# Fitting a minibinder to the helical face of a copper-binding protein

The surface covered by this 93-residue minibinder is a set of neighbouring helices, rich in glutamate and arginine, with small nonpolar patches between the charges. It belongs to the target, a four-helix bundle copper-binding protein from *Haloarcula mannanilytica*.

Target sequence: MHRLSGAGCETALPIADGQPSHASYSLVGEQAVADTAMSQPLTDASHLSERERECLELCRRAVEVCEWCADECAGLDGMTECVRHCRDVTDIASLHCKLLARGSEHREAMAGLCATVCRECAEECRQHDHDHCRTCAEVLSECAEACESMVK

Starting binder sequence: NRYFEERYGRPSDDAERAFDFREAFRDFFDENPDRYRQYDADDEESSREGFRDFLRDFTDYYGLDEDDYDFLAGGPYADSLYRSFLYQLWRYN

Predicted complex (target, then binder):
């Protein structure tokens, strides 16, 4: 099962009203079976270039590592800014993954923003002397490079 | 916590070192963007030859020792750093 672990944010962020959040739901609905050509097989998934596939994988990692980093930071004093940056990465990288997966015309502009927030978060993480911050910063720097490679 | 250490479980000191080398890779590539233009990021044989040449130039430029070279070429981040070179090739081509 290789769904984005960042989609789990939807289940990991119930407001503290004591109710478990709804686990998952699809944004695509029931239209996934629409066939664009009579002769094309439904299993042809080669719409992503190698560059785009690398970027998608690294954005998925960025979501996971930033959720982890934010959680580790929650028990520490002075880490509010790091958490804010991590949240921005998870939001924007998650959206970028969605746009990449469906070949959106906006994926290159989103890659630019994703690279920016990844680098800003990595810079913030590097201000702190925690193992999870160092690991997060390294993952985000790789993600930023992959996203930048998509911007022409 | 243990799940993420296993998934991203390279030592944090190595992560910081890899971060620094990644930044230096980008800086070095930005000053020499045409030098590696002959290598094809979409052809593994070509890009591996290119990375070998890049590391030779990089380590010479920064005066890096054998320990640094071993980290770059064969350490826990070697594949990630090779991909960093690929991202720079893609960015400039």
């Amino acid at each position: 099962m290789h769904r984005l672990s960042g989609a789990g944010c939807e289940t990991a962020l119930p407001i503290a009203d004591g109710q478990p959040s709804h686990a998952s739901y699809s944004l695509v609905g029931e239209q996934a079976v629409a066939d664009t050509a009579m002769s094309q097989p439904l299993t042809d998934a080669s719409h992503l270039s190698e560059r785009e596939r690398e970027c998608l994988e690294l954005c998925r990692r960025a979501v996971e590592v930033c959720e982890w980093c934010a959680d580790e930071c929650a028990g520490l004093d002075g880490m509010t800014e790091c958490v804010r940056h991590c949240r921005d990465v998870t939001d924007i990288a998650s959206l970028h993954c969605k746009l990449l997966a469906r070949g959106s015309e906006h994926r290159e502009a989103m890659a630019g923003l994703c690279a920016t927030v990844c680098r800003e978060c990595a810079e913030e993480c590097r201000q702190h002397d925690h193992d999870h911050c160092r690991t997060c910063a390294e993952v985000l720097s790789e993600c930023a490079e992959a996203c930048e490679s998509m911007v022409k | 916590n243990r799940y993420f250490e296993e998934r991203y479980g390279r030592p944090s000191d190595d992560a910081e070192r890899a971060f620094d080398f990644r930044e230096a890779f980008r800086d070095f590539f930005d000053e020499n963007p045409d030098r590696y233009r002959q290598y094809d990021a979409d052809d593994e044989e070509s890009s591996r030859e290119g990375f070998r040449d890049f590391l030779r130039d990089f380590t010479d430029y920064y005066g890096l020792d054998e320990d640094d070279y071993d980290f770059l070429a064969g350490g826990p981040y070697a594949d990630s750093l090779y991909r960093s070179f690929l991202y720079q090739l893609w960015r400039y081509n």

All structures and effects on binding here are computed predictions, not measurements. Each variant is made from the running best, initially the starting design, and compared with it. Mutations are always in the binder.

## The end of binder helix 5

R91E reverses the charge of an arginine that rests against target E148 and S149. The prediction is a large regression from the running best. The variant cannot be placed reliably on the target, plausibly because the new carboxylate repels E148.

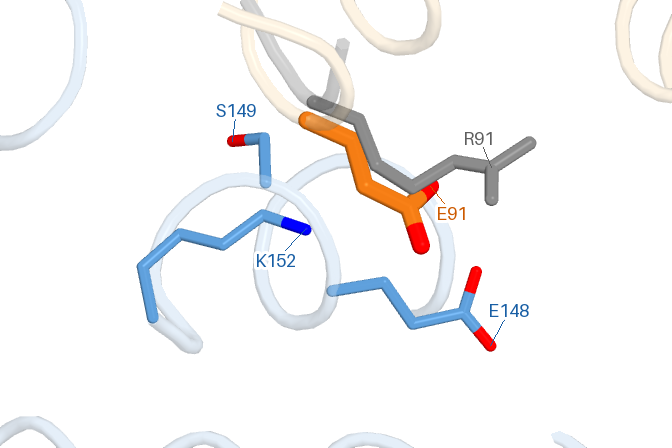
R91E beside target E148, S149 and K152, with the old side chain gray, the new one orange and target residues blue. Only one of the repeated predictions is pictured each time, with dashes for its possible hydrogen bonds; the text follows the consensus of the predictions, so the two can differ.

W90E replaces the adjacent tryptophan, which lies against target E50 and R51. This variant is predicted to be a far weaker binder than the running best. No dependable binding geometry emerges. Glutamate probably lacks the breadth to cover these side chains, and it brings negative charge toward target E50 and E54.

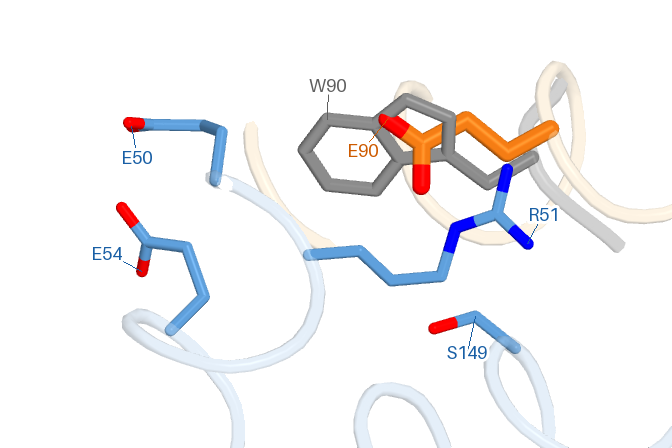
W90E, overlaid on the earlier pose, with target E50, R51, E54 and S149.

## Binder helices 1 and 2

Y8R changes a helix 1 tyrosine that hydrogen-bonds to target E64 and leans on V139. The bottom line is poorer predicted binding. Although arginine might seem a natural partner for E64, it finds no lasting contact. The binder shifts, its F4 leaves target E64 and W68, and its R7 loses a salt bridge to E64, suggesting that the tyrosine helps seat the whole helix.

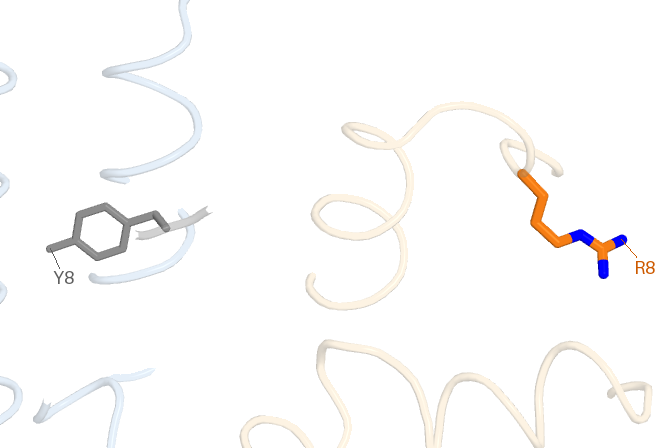
Y8R, with the old binder overlaid on the new pose and no target residue near enough to draw.

E16R and D20L together replace helix 2 acids that form salt bridges with target R134 and R126, respectively. The pair greatly decreases the binder's predicted affinity. R16 only grazes target E138, and L20 has no persistent partner. In the shifted pose, binder A15 and R22 lose their contacts with target E138, and binder F19 leaves target A137. This basic patch seems to prefer acidic partners, though neither mutation can be blamed alone.

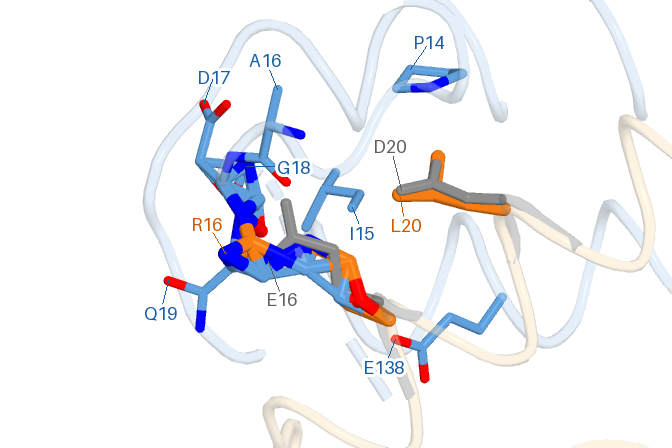
E16R and D20L, with the old binder overlaid on the new pose, near target P14 through Q19 and E138.

S12N and F19H alter a loop serine and a helix 2 phenylalanine. The serine hydrogen-bonds to target D131 and touches R134, while the ring sits among target R126, A137, E138 and S141. The modelled result falls far below the running best, and the binder's position becomes uncertain. A smaller, more polar ring may fit poorly against A137 and the carbon stems of its neighbours, but the loop mutation could also contribute.

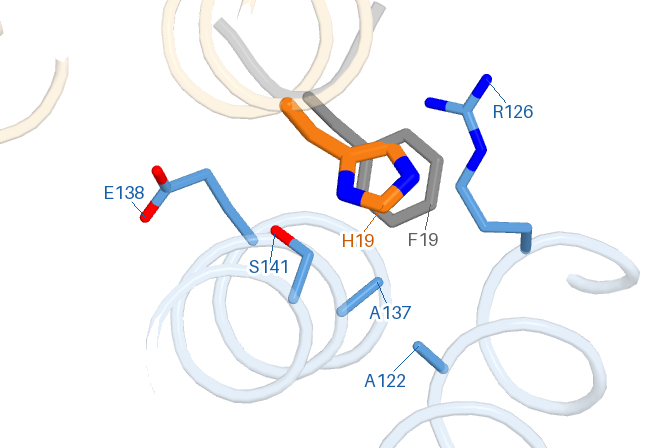
F19H, overlaid on the earlier pose, among target A122, R126, A137, E138 and S141.

## Binder helices 2 and 5

R26K is paired with Y87T. In helix 2, R26 bridges to target E148 while lying against the like-charged R119. In helix 5, Y87 hydrogen-bonds to target E54 and covers L58, E145 and A146. This variant is expected to bind much more weakly than the running best. It has no trustworthy docked arrangement. Threonine may be too short to span the tyrosine's patch, although its effect cannot be separated from the lysine's.

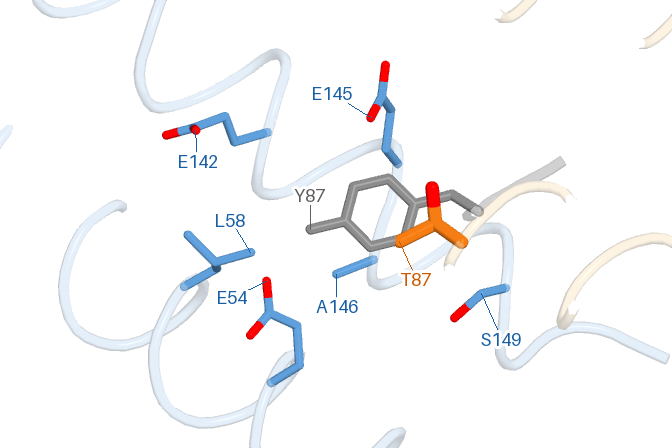
Y87T with target E54, L58, E142, E145, A146 and S149.

E16Q and Y87W neutralize the acid paired with target R134 and enlarge the ring over target L58 and A146. On balance, predicted binding is essentially unaffected. Q16 only brushes target R126 and R134, while W87 spreads across target R51, E54, L58, E145, A146 and S149. The pose moves, and binder W90 lets go of target E50. Broader packing may offset the missing salt bridge, or both mutations may matter little. Neither is carried forward.

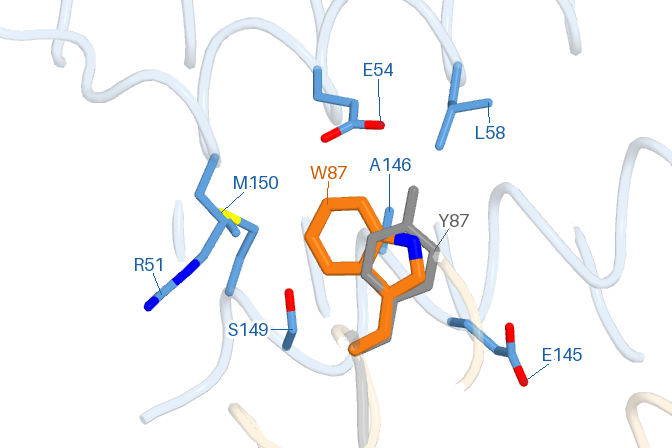
Y87W, with the old binder overlaid on the new pose, near target R51, E54, L58, E145, A146 and S149.

## The target-facing sides of binder helices 1 and 2

Y8I returns to the tyrosine that links target E64 and V139. The mutation sharply lowers computed affinity and leaves the complex without a well-defined structure. Isoleucine is nonpolar but cannot supply the hydrogen bond. Taken with Y8R, this suggests that the site favors an aromatic ring tipped with a hydroxyl.

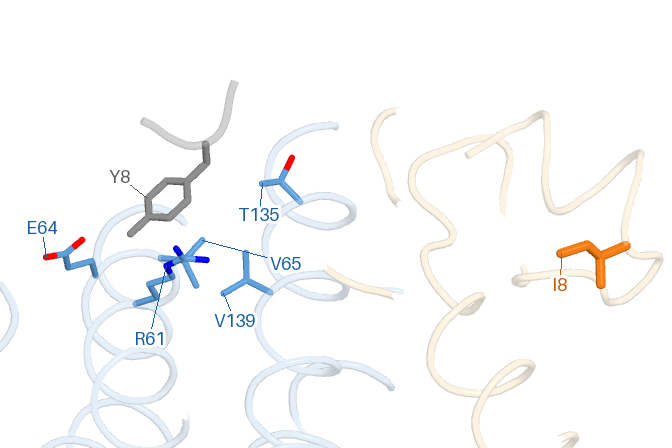
Y8I, overlaid on the earlier pose, with target R61, E64, V65, T135 and V139.

R26W removes the arginine between target R119 and E148, and with it both a possible repulsion and a salt bridge. The prediction is a step back from the running best. Tryptophan lies against E148, but the binder shifts, bringing its E16 near target E138 and its D42 near target E50. Binder A15 loses touch with target E138, and binder R22 gives up its bridge to E138 and its packing against E145. These costs apparently outweigh any relief near R119.

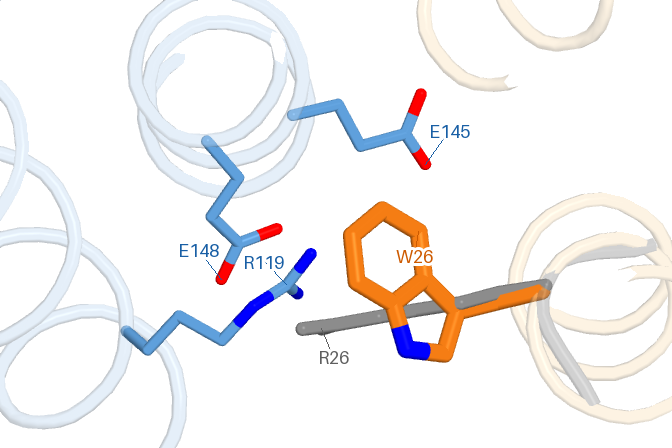
R26W, with the old binder overlaid on the new pose, beside target R119, E145 and E148.

R22Y replaces an arginine that bridges to target E138 and E145, hydrogen-bonds to S141 and touches E142. The variant is modelled as a much weaker binder than the running best. No convincing placement is found, probably because a neutral ring cannot balance this cluster of acids.

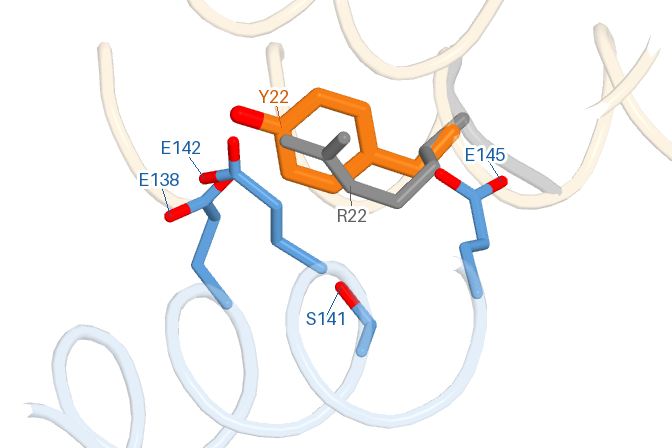
R22Y, overlaid on the earlier pose, with target E138, S141, E142 and E145.

A15I enlarges a helix 2 alanine that touches target E138. The upshot is improved predicted binding. Isoleucine keeps that contact and also reaches target R134, while an adjustment of the pose brings binder Y3 against target E64. The branched side chain likely fills spare room along the carbon stems of R134 and E138, showing how charged residues can offer nonpolar surface. A15I is carried forward in the new running best.

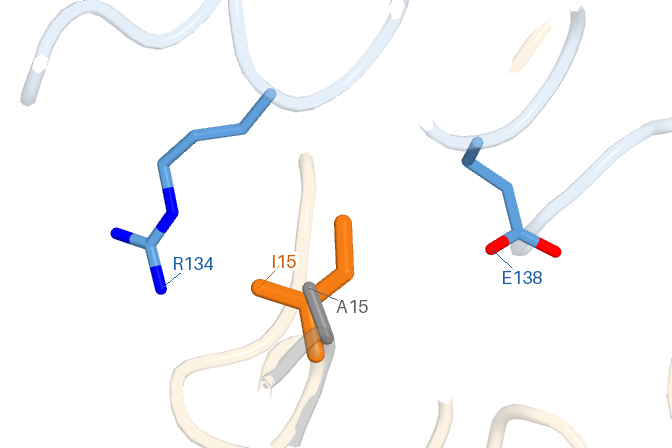
A15I, with the old binder overlaid on the new pose, beside target R134 and E138.

D20L and E23R change helix 2 acids that both form salt bridges with target R126 in this running best. Together they greatly reduce expected affinity, and the binder no longer docks in a credible way. A likely reason is that R126 loses its partners and faces a positive charge instead. D20L again comes with a charge reversal, so its own cost is unknown.

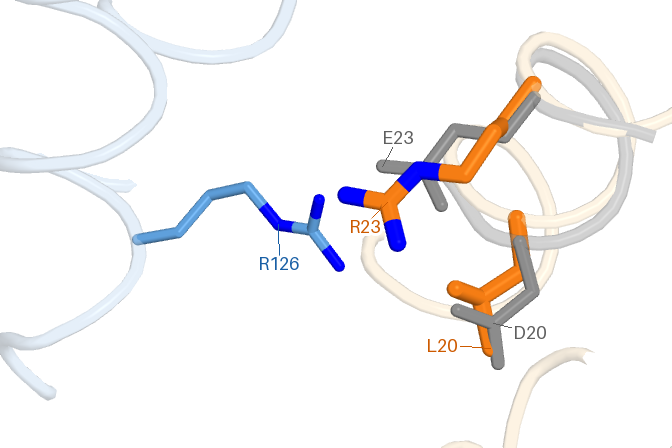
E23R and D20L, overlaid on the earlier pose, beside target R126.

## The target's acidic patch and its flanks

E45R and Y87R place arginines in helices 3 and 5. E45 has no regular contact with the target, while Y87 now hydrogen-bonds to target E142 and rests against E142, E145 and A146. The pair is a predicted improvement on the running best.

R45 also stays out of contact, but R87 forms salt bridges with target E54, E142 and E145 while lying along L58 and A146. Arginine plausibly suits this site by combining reach with complementary charge. As the pose shifts, binder S12 gains a backbone hydrogen bond to target R134, binder F19 trades target E138 for A122, and binder R22 exchanges packing for a hydrogen bond at target S141. Binder E16 loses a bridge to target R126. The contacts point to Y87R, but E45R could help by making the binder less negative. Both join A15I in the running best.

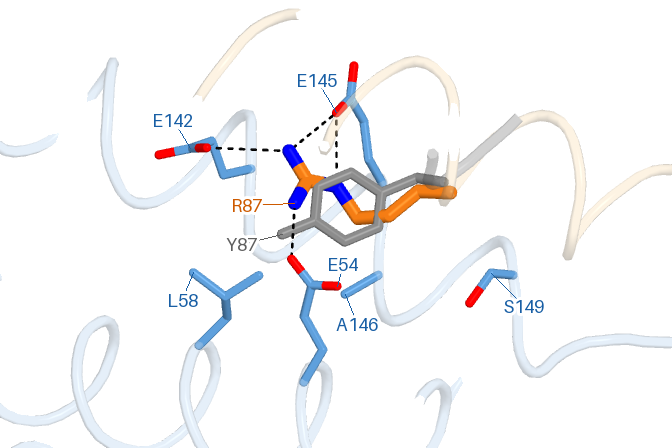
Y87R among target E54, L58, E142, E145, A146 and S149.

E16D shortens the acid that pairs with target R134. This variant is computed to bind more weakly than the running best. The pose shifts, yet aspartate bridges to both target R126 and R134, so the contacts do not explain the decline. An added salt bridge does not guarantee a gain, and E16 stays.

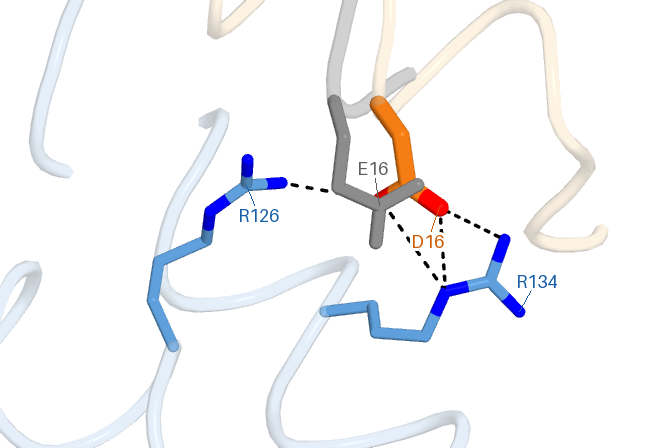
E16D with target R126 and R134.

Y3L and R91E act at opposite ends of the binder chain. Y3 touches and hydrogen-bonds to target E64, and R91 still lies against target E148 and S149. The bottom line is far poorer predicted binding, with no reliable arrangement of the complex. R91E alone is very damaging in the starting design and may suffice here, leaving the effect of Y3L unresolved.

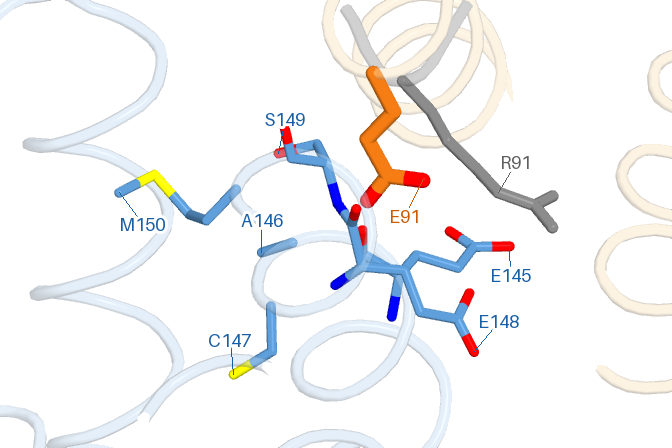
R91E, overlaid on the earlier pose, with target E145 through M150.

## What this target wants from a binder

The best design overall carries A15I, E45R and Y87R. It is predicted to bind far better than the start, with a confidently modelled interface.

Final binder sequence: NRYFEERYGRPSDDIERAFDFREAFRDFFDENPDRYRQYDADDERSSREGFRDFLRDFTDYYGLDEDDYDFLAGGPYADSLYRSFLRQLWRYN

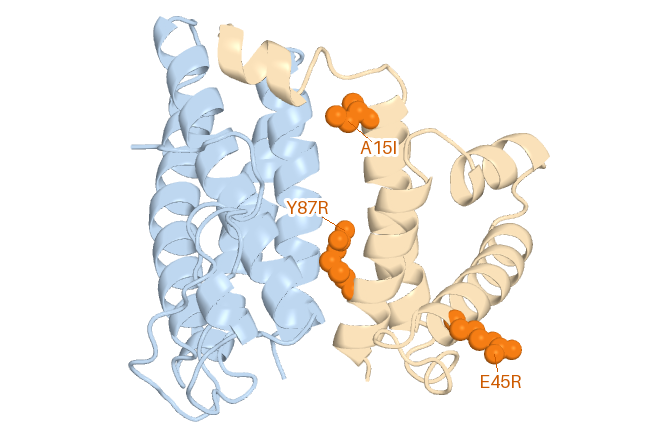
The whole final complex, with the target pale blue, the binder pale orange and the side chains changed by A15I, E45R and Y87R as orange spheres.

The predictions favor matching charge patch by patch. Binder arginines at 22 and 87 serve the acidic region formed by target E54, E138, E142 and E145, with the caveat that R87 is tested only alongside R45. Arginines at 26 and 91 suit the area around target E148. Opposite target R119, R126 and R134, the preference appears to be for acids at binder 16, 20 and 23, with glutamate ahead of aspartate at 16.

Between these charges, the predictions favor substantial packing groups on the binder: tyrosine at 8, isoleucine at 15, tryptophan at 90 and probably phenylalanine at 19. They disfavor glutamate at 90 or 91, aromatic replacements for the arginines at 22 and 26, and exchanging pairs of helix 2 acids for arginine and leucine. Added bulk looks most useful where it extends an existing contact without sacrificing a salt bridge or hydrogen bond.